# Fitting an antibody to an acidic, partly oily surface

Carboxylates and amides are comfortable in water, and a binder that covers them has to replace the hydrogen bonds they give up. This site mixes many such groups with nonpolar side chains, across helices, strands and loops. The problem is to cover the oily parts without stranding the polar ones.

The target is a periplasmic binding protein domain-containing protein from an Acidobacteriota bacterium, possibly just one domain of it: MICRMKRLRVVVSLITQDNDFQVEQAAAAEDAARKLGVDVEILYADSDSIQQSQQVLSFVKAKPESRPDGIILEPVGGPALPQVARAAVAENIAWVVLNRDIGYVKELRNKFSAPFFL

The starting binder is an antibody Fv: VH: EVQLVESGGDLVKPGGSLKLSCAASRFFFIVSKMSWVRQTPDKRLEWVATIKDFKPEIYYPDSVKGRFTISRDNAKNTLYLQMSSLRSEDTAMYYCARINHLSFDYWGQGTSVTVSS VL: DVVMTQTPLSLPVSLGDQASISCRSSQSLLNSEGVNYLHWYLQKPGQSPKVLMYKASYRASGVSDRFSGSGSGTDFTLKISRVEAEDLGVYFCSQSSNNTFTFGAGTKLELK

Here is the predicted structure of the unmutated complex.
Amino acid sequence: MICRMKRLRVVVSLITQDNDFQVEQAAAAEDAARKLGVDVEILYADSDSIQQSQQVLSFVKAKPESRPDGIILEPVGGPALPQVARAAVAENIAWVVLNRDIGYVKELRNKFSAPFFL
Amino acid sequence: EVQLVESGGDLVKPGGSLKLSCAASRFFFIVSKMSWVRQTPDKRLEWVATIKDFKPEIYYPDSVKGRFTISRDNAKNTLYLQMSSLRSEDTAMYYCARINHLSFDYWGQGTSVTVSS
Amino acid sequence: DVVMTQTPLSLPVSLGDQASISCRSSQSLLNSEGVNYLHWYLQKPGQSPKVLMYKASYRASGVSDRFSGSGSGTDFTLKISRVEAEDLGVYFCSQSSNNTFTFGAGTKLELK
Repeated sequence: MICRMKRLRVVVSLITQDNDFQVEQAAAAEDAARKLGVDVEILYADSDSIQQSQQVLSFVKAKPESRPDGIILEPVGGPALPQVARAAVAENIAWVVLNRDIGYVKELRNKFSAPFFL
Repeated sequence: EVQLVESGGDLVKPGGSLKLSCAASRFFFIVSKMSWVRQTPDKRLEWVATIKDFKPEIYYPDSVKGRFTISRDNAKNTLYLQMSSLRSEDTAMYYCARINHLSFDYWGQGTSVTVSS
Repeated sequence: DVVMTQTPLSLPVSLGDQASISCRSSQSLLNSEGVNYLHWYLQKPGQSPKVLMYKASYRASGVSDRFSGSGSGTDFTLKISRVEAEDLGVYFCSQSSNNTFTFGAGTKLELK
């Protein structure tokens, strides 16, 4: 019998890799994932909201075995991709939104992420 | 873990053409930025081409521009390099690589191209 | 074109030594947002290159804290605090500015 506990897989969608703050966010996410035993993949939208939407929607529309367990989004622009968020939740993908000055997901979730979780 | 497997390397004559393939698996190819990088016989590394995930933007160094074409088939999770007007200085091991964090974070094992009379 | 110059080209060491490799670029790699477009790779004998450090000072996943990167602008250094057998191979620096990539000629870290 080959029984493997599936590691949770999380995608972190960030704005750009050309900014030191975003680089530090990515490094912190990778360190946290390692400590938690979570697989993480960092994506960069190159500061383009249409690109970010297409990147994230690609995961939502993927075959079930290819979908992540969660998406953490730092949105390019203000809307935070509400139609994509709805589609993701419909597919049982956890959806978390960050702002660009954020400490870490857990702390913001306690204060601000409740309105976005739907 | 990310897996990249190159194929299509061969012995060709100067002026000839060759198409390389890279089969990608165990990551989301459709949202990834991809490159070809070659290692010449003197062991130097030389970037050859990049294709981004969006629009898509494509970049080449002057040494191959107009002779090489990078492309991707997202349905097949496959990256391609069409090479034409090949020269002896194109002789190298050709690697498929993924770009993340502005760096080549995963490389395949390479496919060998030899351009010789 | 951005030219990358590595020194030394060969670095003989004993296991347990500290090692230091220099990389210089012909143009500044520092952007207005504080990012250095400088990366390090290690190619072990018989293997493909693997990313070691990115953006000058960030270690890639799984890389030992014995490796550290420093520098900014045009001058960069990779240091290994205690060389182990698994560290032997060729180290390349590279730049990624302006959607282009160039590599240094490599530094071969080898046993005396």

Every structure and binding effect described here comes from calculation, not experiment. Heavy and light chain residues carry the prefixes H: and L:, numbered sequentially along each chain, and target residues have no prefix. Each variant is compared with its parent, the leading design at that point.

## The heavy chain near Gln51 and Gln55

The first variant combines H:Ser32Tyr in CDR-H1 with H:Asp53Asn in CDR-H2, and is predicted to bind much worse. In the parent, H:Ser32 only grazes Glu41, while H:Asp53 hydrogen-bonds to Gln51 and Gln55 but sits close to the like charge of Asp46. An amide should ease that repulsion, whereas tyrosine needs far more room than serine. The variant has no reliable docked arrangement, and the two effects cannot be separated.

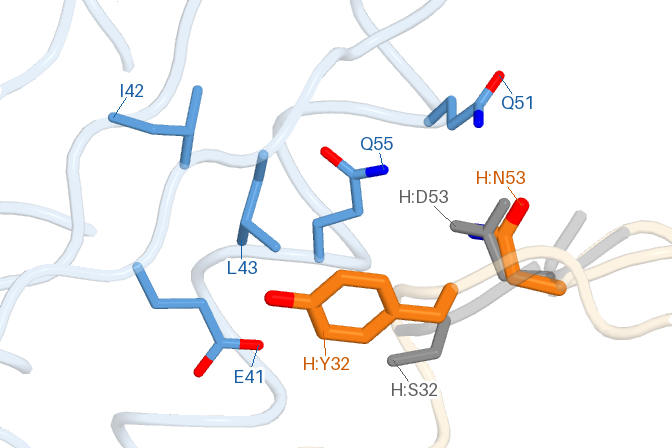
H:Ser32Tyr and H:Asp53Asn, laid onto the parent's pose, with old side chains gray, new ones orange, and target residues Glu41, Ile42, Leu43, Gln51 and Gln55 blue. The close-ups each come from a single predicted structure, whose polar contacts are dashed; a bond that most other predictions lack is treated as absent in the text.

## Around the Gln17 to Asn19 loop

L:Val35Phe, in CDR-L1, is strongly disfavored by the calculation. The valine rests against Asp18 and Asn19, and with phenylalanine the antibody finds no convincing placement. The ring may be too large for a spot so close to the target's loop.

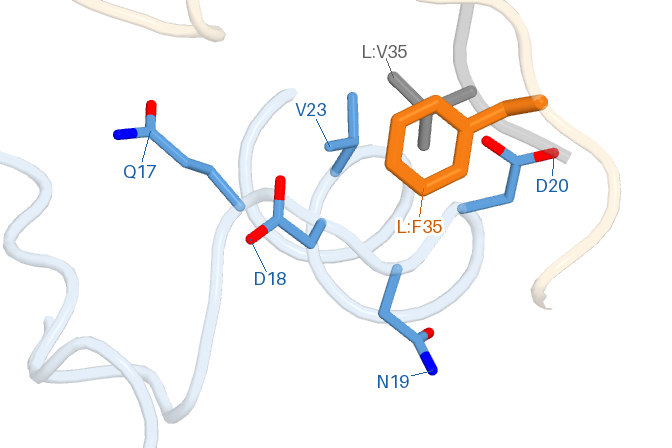
L:Val35Phe beside the target stretch from Gln17 to Asp20, and Val23.

With H:Leu102Phe, in CDR-H3, predicted binding also falls sharply. The leucine lies against Gln17 and hydrogen-bonds to it through its backbone. Phenylalanine has the same backbone, so its bulk or shape is the likelier problem, though the modelled complex is too uncertain to show this.

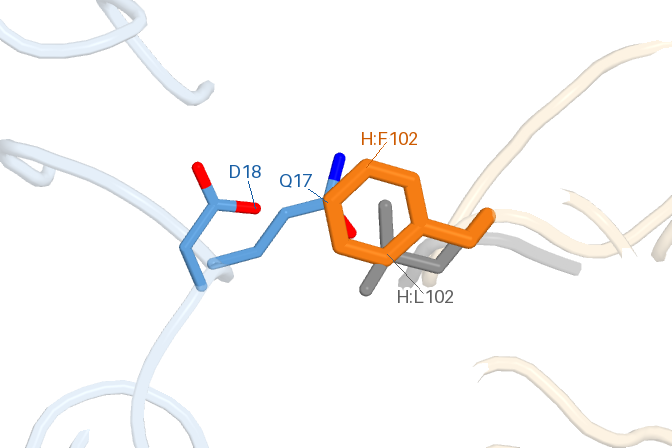
H:Leu102Phe with Gln17 and Asp18.

L:Lys55Gly, in CDR-L2, is predicted to bind much better and becomes the parent. The lysine hydrogen-bonds to the backbone of Gln17 and touches Val23, while glycine makes no lasting contact. Elsewhere, H:Phe28 loses touch with Arg9. These losses do not explain the gain.

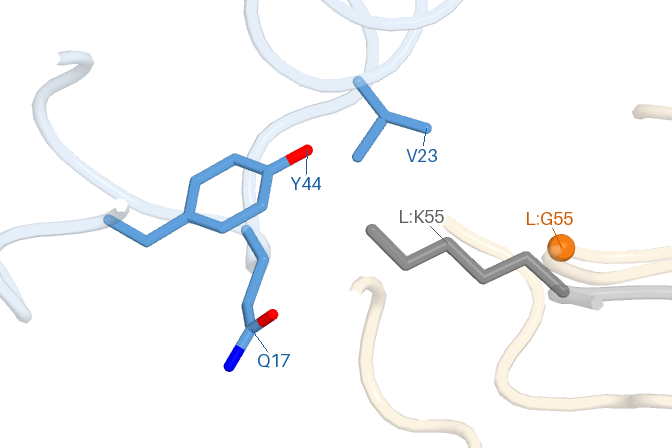
L:Lys55Gly with Gln17, Val23 and Tyr44.

## CDR-H2 and the glutamine-rich helix

The calculation disfavors H:Phe54Ile. The phenylalanine spreads over Asp48, Ile50, Gln51 and Gln54, but isoleucine meets only Gln54 and Gln55. H:Phe28 meanwhile trades Ala62 for Arg9, Val11 and Glu41, and H:Asp53 is no longer close to Asp46. In this parent, those changes apparently do not repay the loss of the ring's broad coverage.

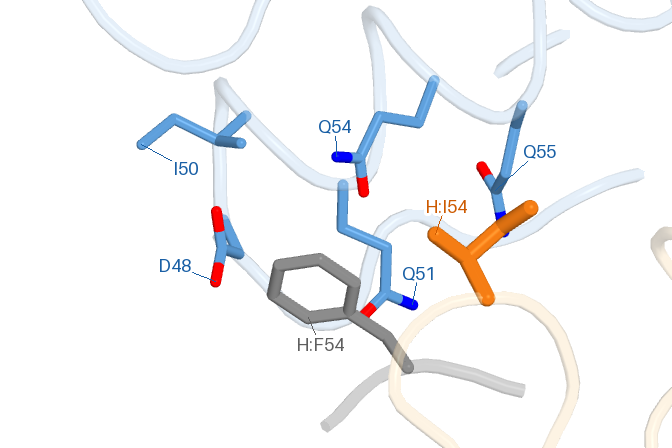
H:Phe54Ile with Asp48, Ile50, Gln51, Gln54 and Gln55.

Pairing H:Val31Ser with H:Asp53Pro gives far worse predicted binding. In CDR-H1, the valine's contact with Gln55 and Phe59 dwindles to serine's faint brush with Leu43, Ser58 and Phe59. Proline escapes the repulsion from Asp46 but gives up the hydrogen bonds to Gln51 and Gln55. Either the lost nonpolar cover or the lost polar pairing could be responsible.

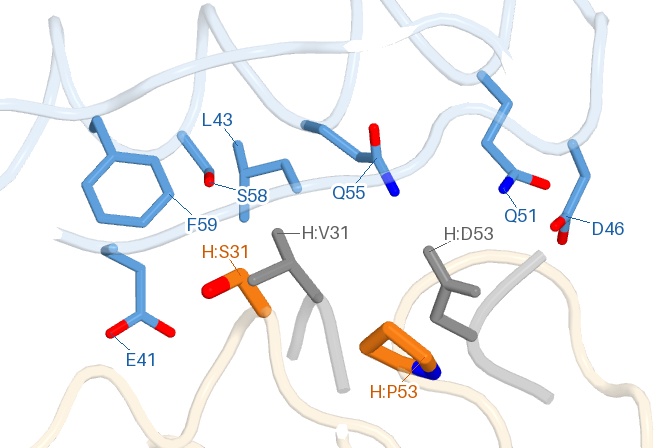
H:Val31Ser and H:Asp53Pro amid Leu43, Asp46, Gln51, Gln55, Ser58 and Phe59.

H:Phe54Val is predicted to bind worse than the parent. Valine touches Gln51, Gln54 and Gln55 but, like isoleucine, misses Asp48 and Ile50. H:Phe28 again moves toward Arg9, Val11 and Glu41, and H:Lys33 loses its salt bridge to Asp46. Shortened reach is once more a plausible cost.

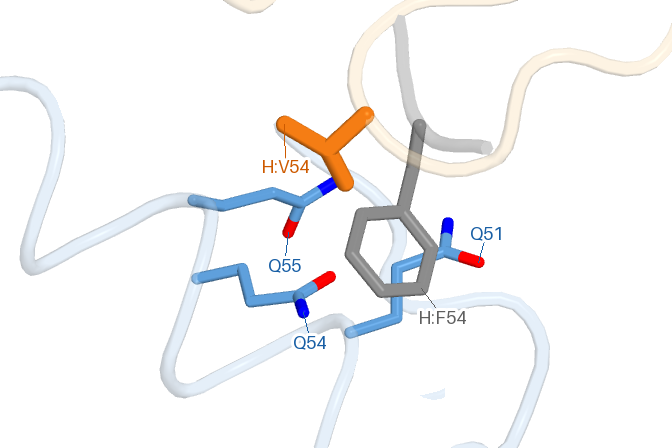
H:Phe54Val with Gln51, Gln54 and Gln55, the old binder laid onto the new pose.

## Across the strands and their flanking helices

A variant carrying H:Phe28Val, H:Lys33Gly, H:Phe54Tyr and H:His101Lys is heavily disfavored by the calculation. Tyrosine preserves the contacts at H:54, but valine at H:28 keeps Phe59 without Ala62. Glycine forfeits both the Asp46 salt bridge and a hydrogen bond to the Tyr44 backbone. In CDR-H3, lysine forms a salt bridge with Glu30 but abandons the histidine's contacts with Ile42 and Tyr44. The antibody also settles in a different position, so no single loss can be blamed.

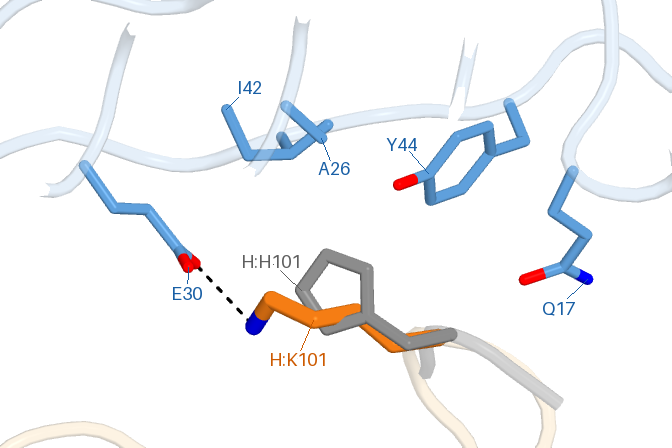
H:His101Lys with Gln17, Ala26, Glu30, Ile42 and Tyr44.

Together, H:Phe54Ile, H:Asn100Tyr, L:Tyr37Lys and L:Gly55Lys are predicted to improve binding, and all pass into the new parent. Where H:Asn100 in CDR-H3 hardly meets the target, tyrosine lies against Ile42 and hydrogen-bonds to its backbone and to Glu30. At L:37 in CDR-L1, a hydrogen bond to Asp18 becomes a salt bridge. The restored L:Lys55 hydrogen-bonds to Gln17 and touches Val23. H:Ile54 again covers only Gln54 and Gln55, H:Phe28 gains Arg9, Val11 and Glu41, and H:Lys33 lets go of Asp46.

Both isoleucine at H:54 and lysine at L:55 are the less favored choice when compared singly. The new tyrosine and salt bridge may outweigh their cost, or the altered surroundings may suit them better.

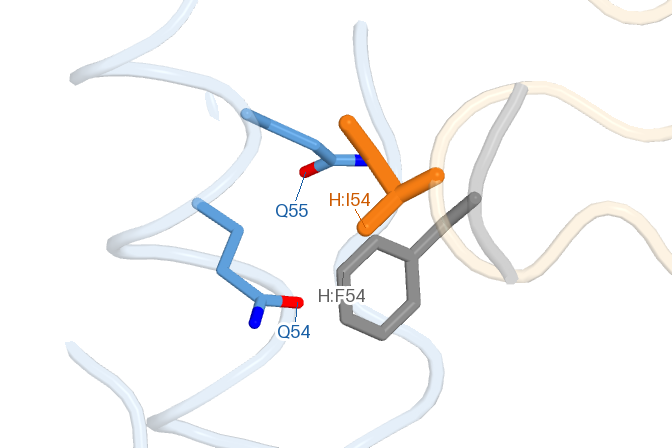
H:Phe54Ile with Gln54 and Gln55, the old binder laid onto the new pose.

The calculation favors H:Phe28Trp with H:Pro56Leu, and both are carried forward. Tryptophan retains the phenylalanine's contacts with Arg9, Val11, Glu41, Phe59 and Pro68. It loses Arg67 and a backbone hydrogen bond to Glu41, but hydrogen-bonds to the backbone of Ser66, a role suited to the indole NH. Nearby, H:Ile54 gains Gln51, and L:Val35 gains Val23. Neither residue at H:56 holds a contact with the target, yet removing a proline could reshape CDR-H2, so tryptophan cannot take sole credit.

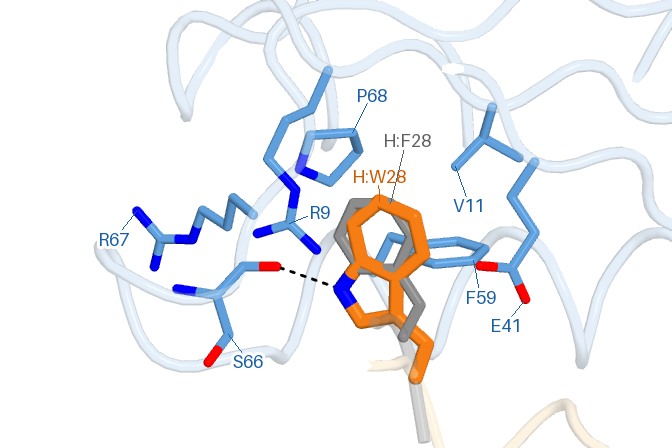
H:Phe28Trp with Arg9, Val11, Glu41, Phe59, Ser66, Arg67 and Pro68.

## Polar partners for Asp48, Glu30 and Asp18

Predicted binding drops steeply with H:Ser32Gly, H:Ile54Leu, H:Lys55Asn and H:Leu102Ile. The clearest chemical change is at H:55 in CDR-H2, where a salt bridge to Asp48 gives way to a neutral hydrogen bond with Gln51. Leucine at H:54 loses Gln51, glycine drops a marginal contact with Glu41, and isoleucine at H:102 stays on Gln17, adding a backbone hydrogen bond. L:Val35 also loses Asp20 and Val23. The missing charge pair is a reasonable suspect among several.

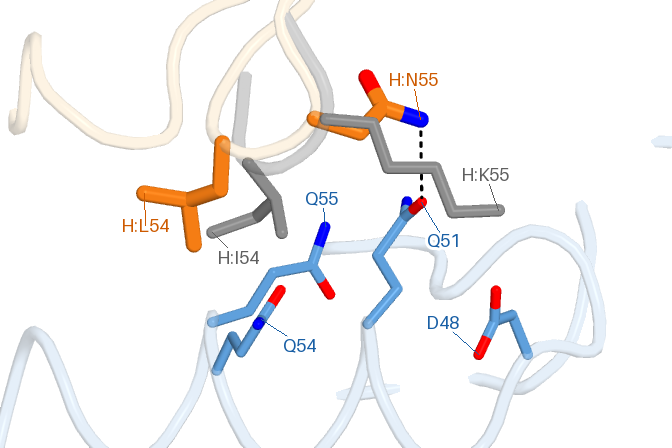
H:Ile54Leu and H:Lys55Asn with Asp48, Gln51, Gln54 and Gln55.

The combination of H:Asp53His, H:Tyr100Phe, L:Lys37Gln and L:Tyr54Ile is predicted to bind far worse. No trustworthy complex emerges, so only the parent offers clues. Phenylalanine lacks the hydroxyl available to Glu30 and the Ile42 backbone, glutamine cannot form the Asp18 salt bridge, and histidine may disturb the hydrogen bond to Gln55. The framework residue L:Tyr54 only skims Ala27 and Glu30.

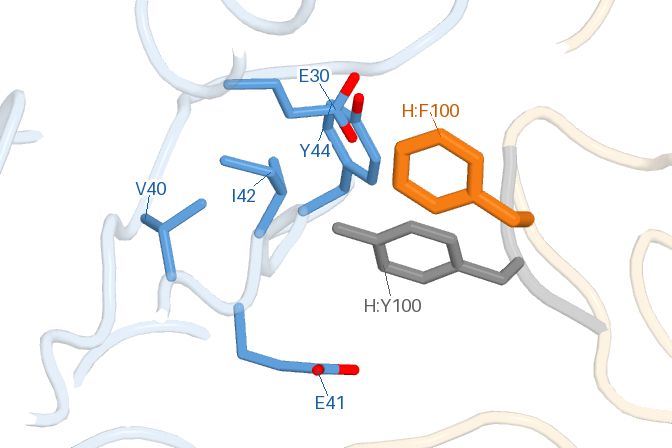
H:Tyr100Phe with Glu30, Val40, Glu41, Ile42 and Tyr44.

L:Asn31Ser, in CDR-L1, leaves predicted binding essentially unchanged, and the parent stays. Serine keeps the hydrogen bond to the Asp18 backbone and nestles against that residue, suggesting that either small polar side chain can do this job. H:His101 loses its contacts with Tyr44, without an evident net penalty.

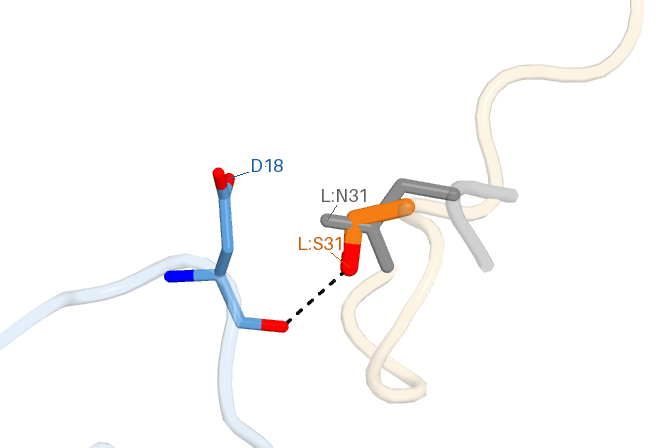
L:Asn31Ser beside Asp18.

The calculation strongly disfavors H:Lys55Thr with H:Tyr100Leu. Threonine touches Gln51 in place of the Asp48 salt bridge. Leucine covers Ile42 and Tyr44 but cannot supply the tyrosine's hydrogen bonds. H:Lys33 and H:Lys52 gain salt bridges to Asp46, while L:Val35 loses Asp20 and Val23. New charge pairs elsewhere apparently do not compensate, though neither replacement is tested alone.

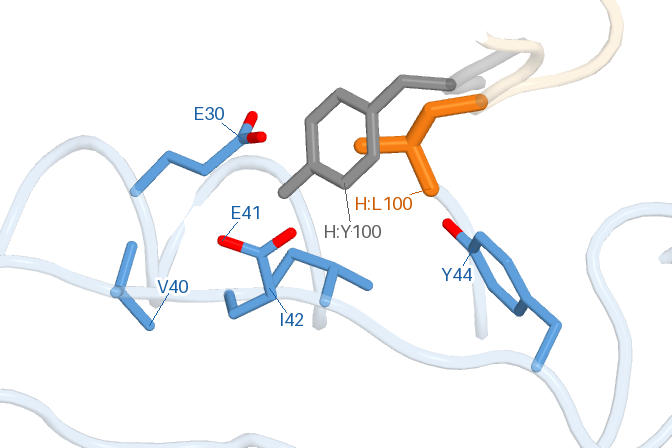
H:Tyr100Leu with Glu30, Val40, Glu41, Ile42 and Tyr44.

On its own, H:His101Thr is predicted to bind much worse. The histidine hydrogen-bonds to Glu30 and Tyr44 and fits against both and Ile42, whereas threonine just reaches Gln17. L:Val35 again loses Asp20 and Val23. A polar ring seems to suit this mixed pocket, consistent with the poor showing of the variant carrying lysine here.

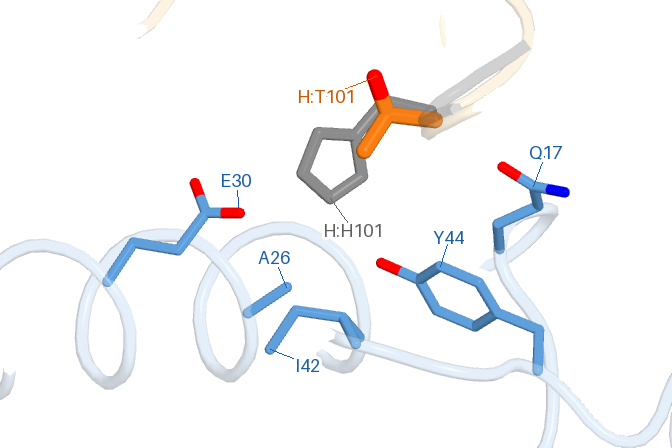
H:His101Thr with Gln17, Ala26, Glu30, Ile42 and Tyr44.

## What the surface asks of a binder

The best design overall carries H:Phe28Trp, H:Phe54Ile, H:Pro56Leu, H:Asn100Tyr and L:Tyr37Lys, with L:55 back to its original lysine. Its interface is modelled with confidence, and it is predicted to bind far better than the starting antibody.

Its sequence is: VH: EVQLVESGGDLVKPGGSLKLSCAASRFWFIVSKMSWVRQTPDKRLEWVATIKDIKLEIYYPDSVKGRFTISRDNAKNTLYLQMSSLRSEDTAMYYCARIYHLSFDYWGQGTSVTVSS VL: DVVMTQTPLSLPVSLGDQASISCRSSQSLLNSEGVNKLHWYLQKPGQSPKVLMYKASYRASGVSDRFSGSGSGTDFTLKISRVEAEDLGVYFCSQSSNNTFTFGAGTKLELK

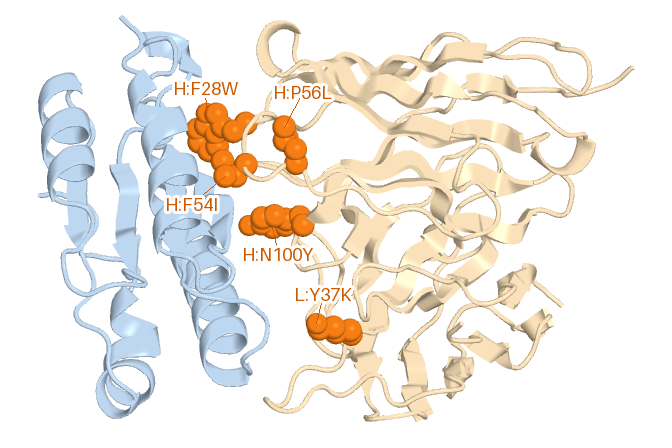
The whole final complex, with the target pale blue, the binder pale orange and side chains that differ from the start as orange spheres.

The predictions favor polar rings in CDR-H3, facing Glu30, Ile42 and Tyr44. The evidence is most direct for H:His101, while support for H:Tyr100 comes from combined replacements. The best design also places a large aromatic at H:28 over Val11, Phe59 and Pro68, valine at H:31 against Leu43 and Phe59, and a nonpolar side chain at H:54 along the glutamine-rich helix. There, phenylalanine is favored in single comparisons, although isoleucine serves in the best combination.

The favored designs from that combination onward meet carboxylates with positive charges: H:Lys55 with Asp48, H:Arg98 with Glu41 and L:Lys37 with Asp18. H:Asp53 supplies a hydrogen bond to Gln55, and L:31 accepts asparagine or serine. Lysine is not automatically helpful, since glycine is strongly favored at L:55 in the starting background.

The calculations argue against phenylalanine at L:35 or H:102, where smaller aliphatic side chains fit the Gln17 to Asn19 loop, and against shrinking H:His101 to threonine. Less directly, they disfavor giving up the charge at H:55 or the hydroxyl at H:100.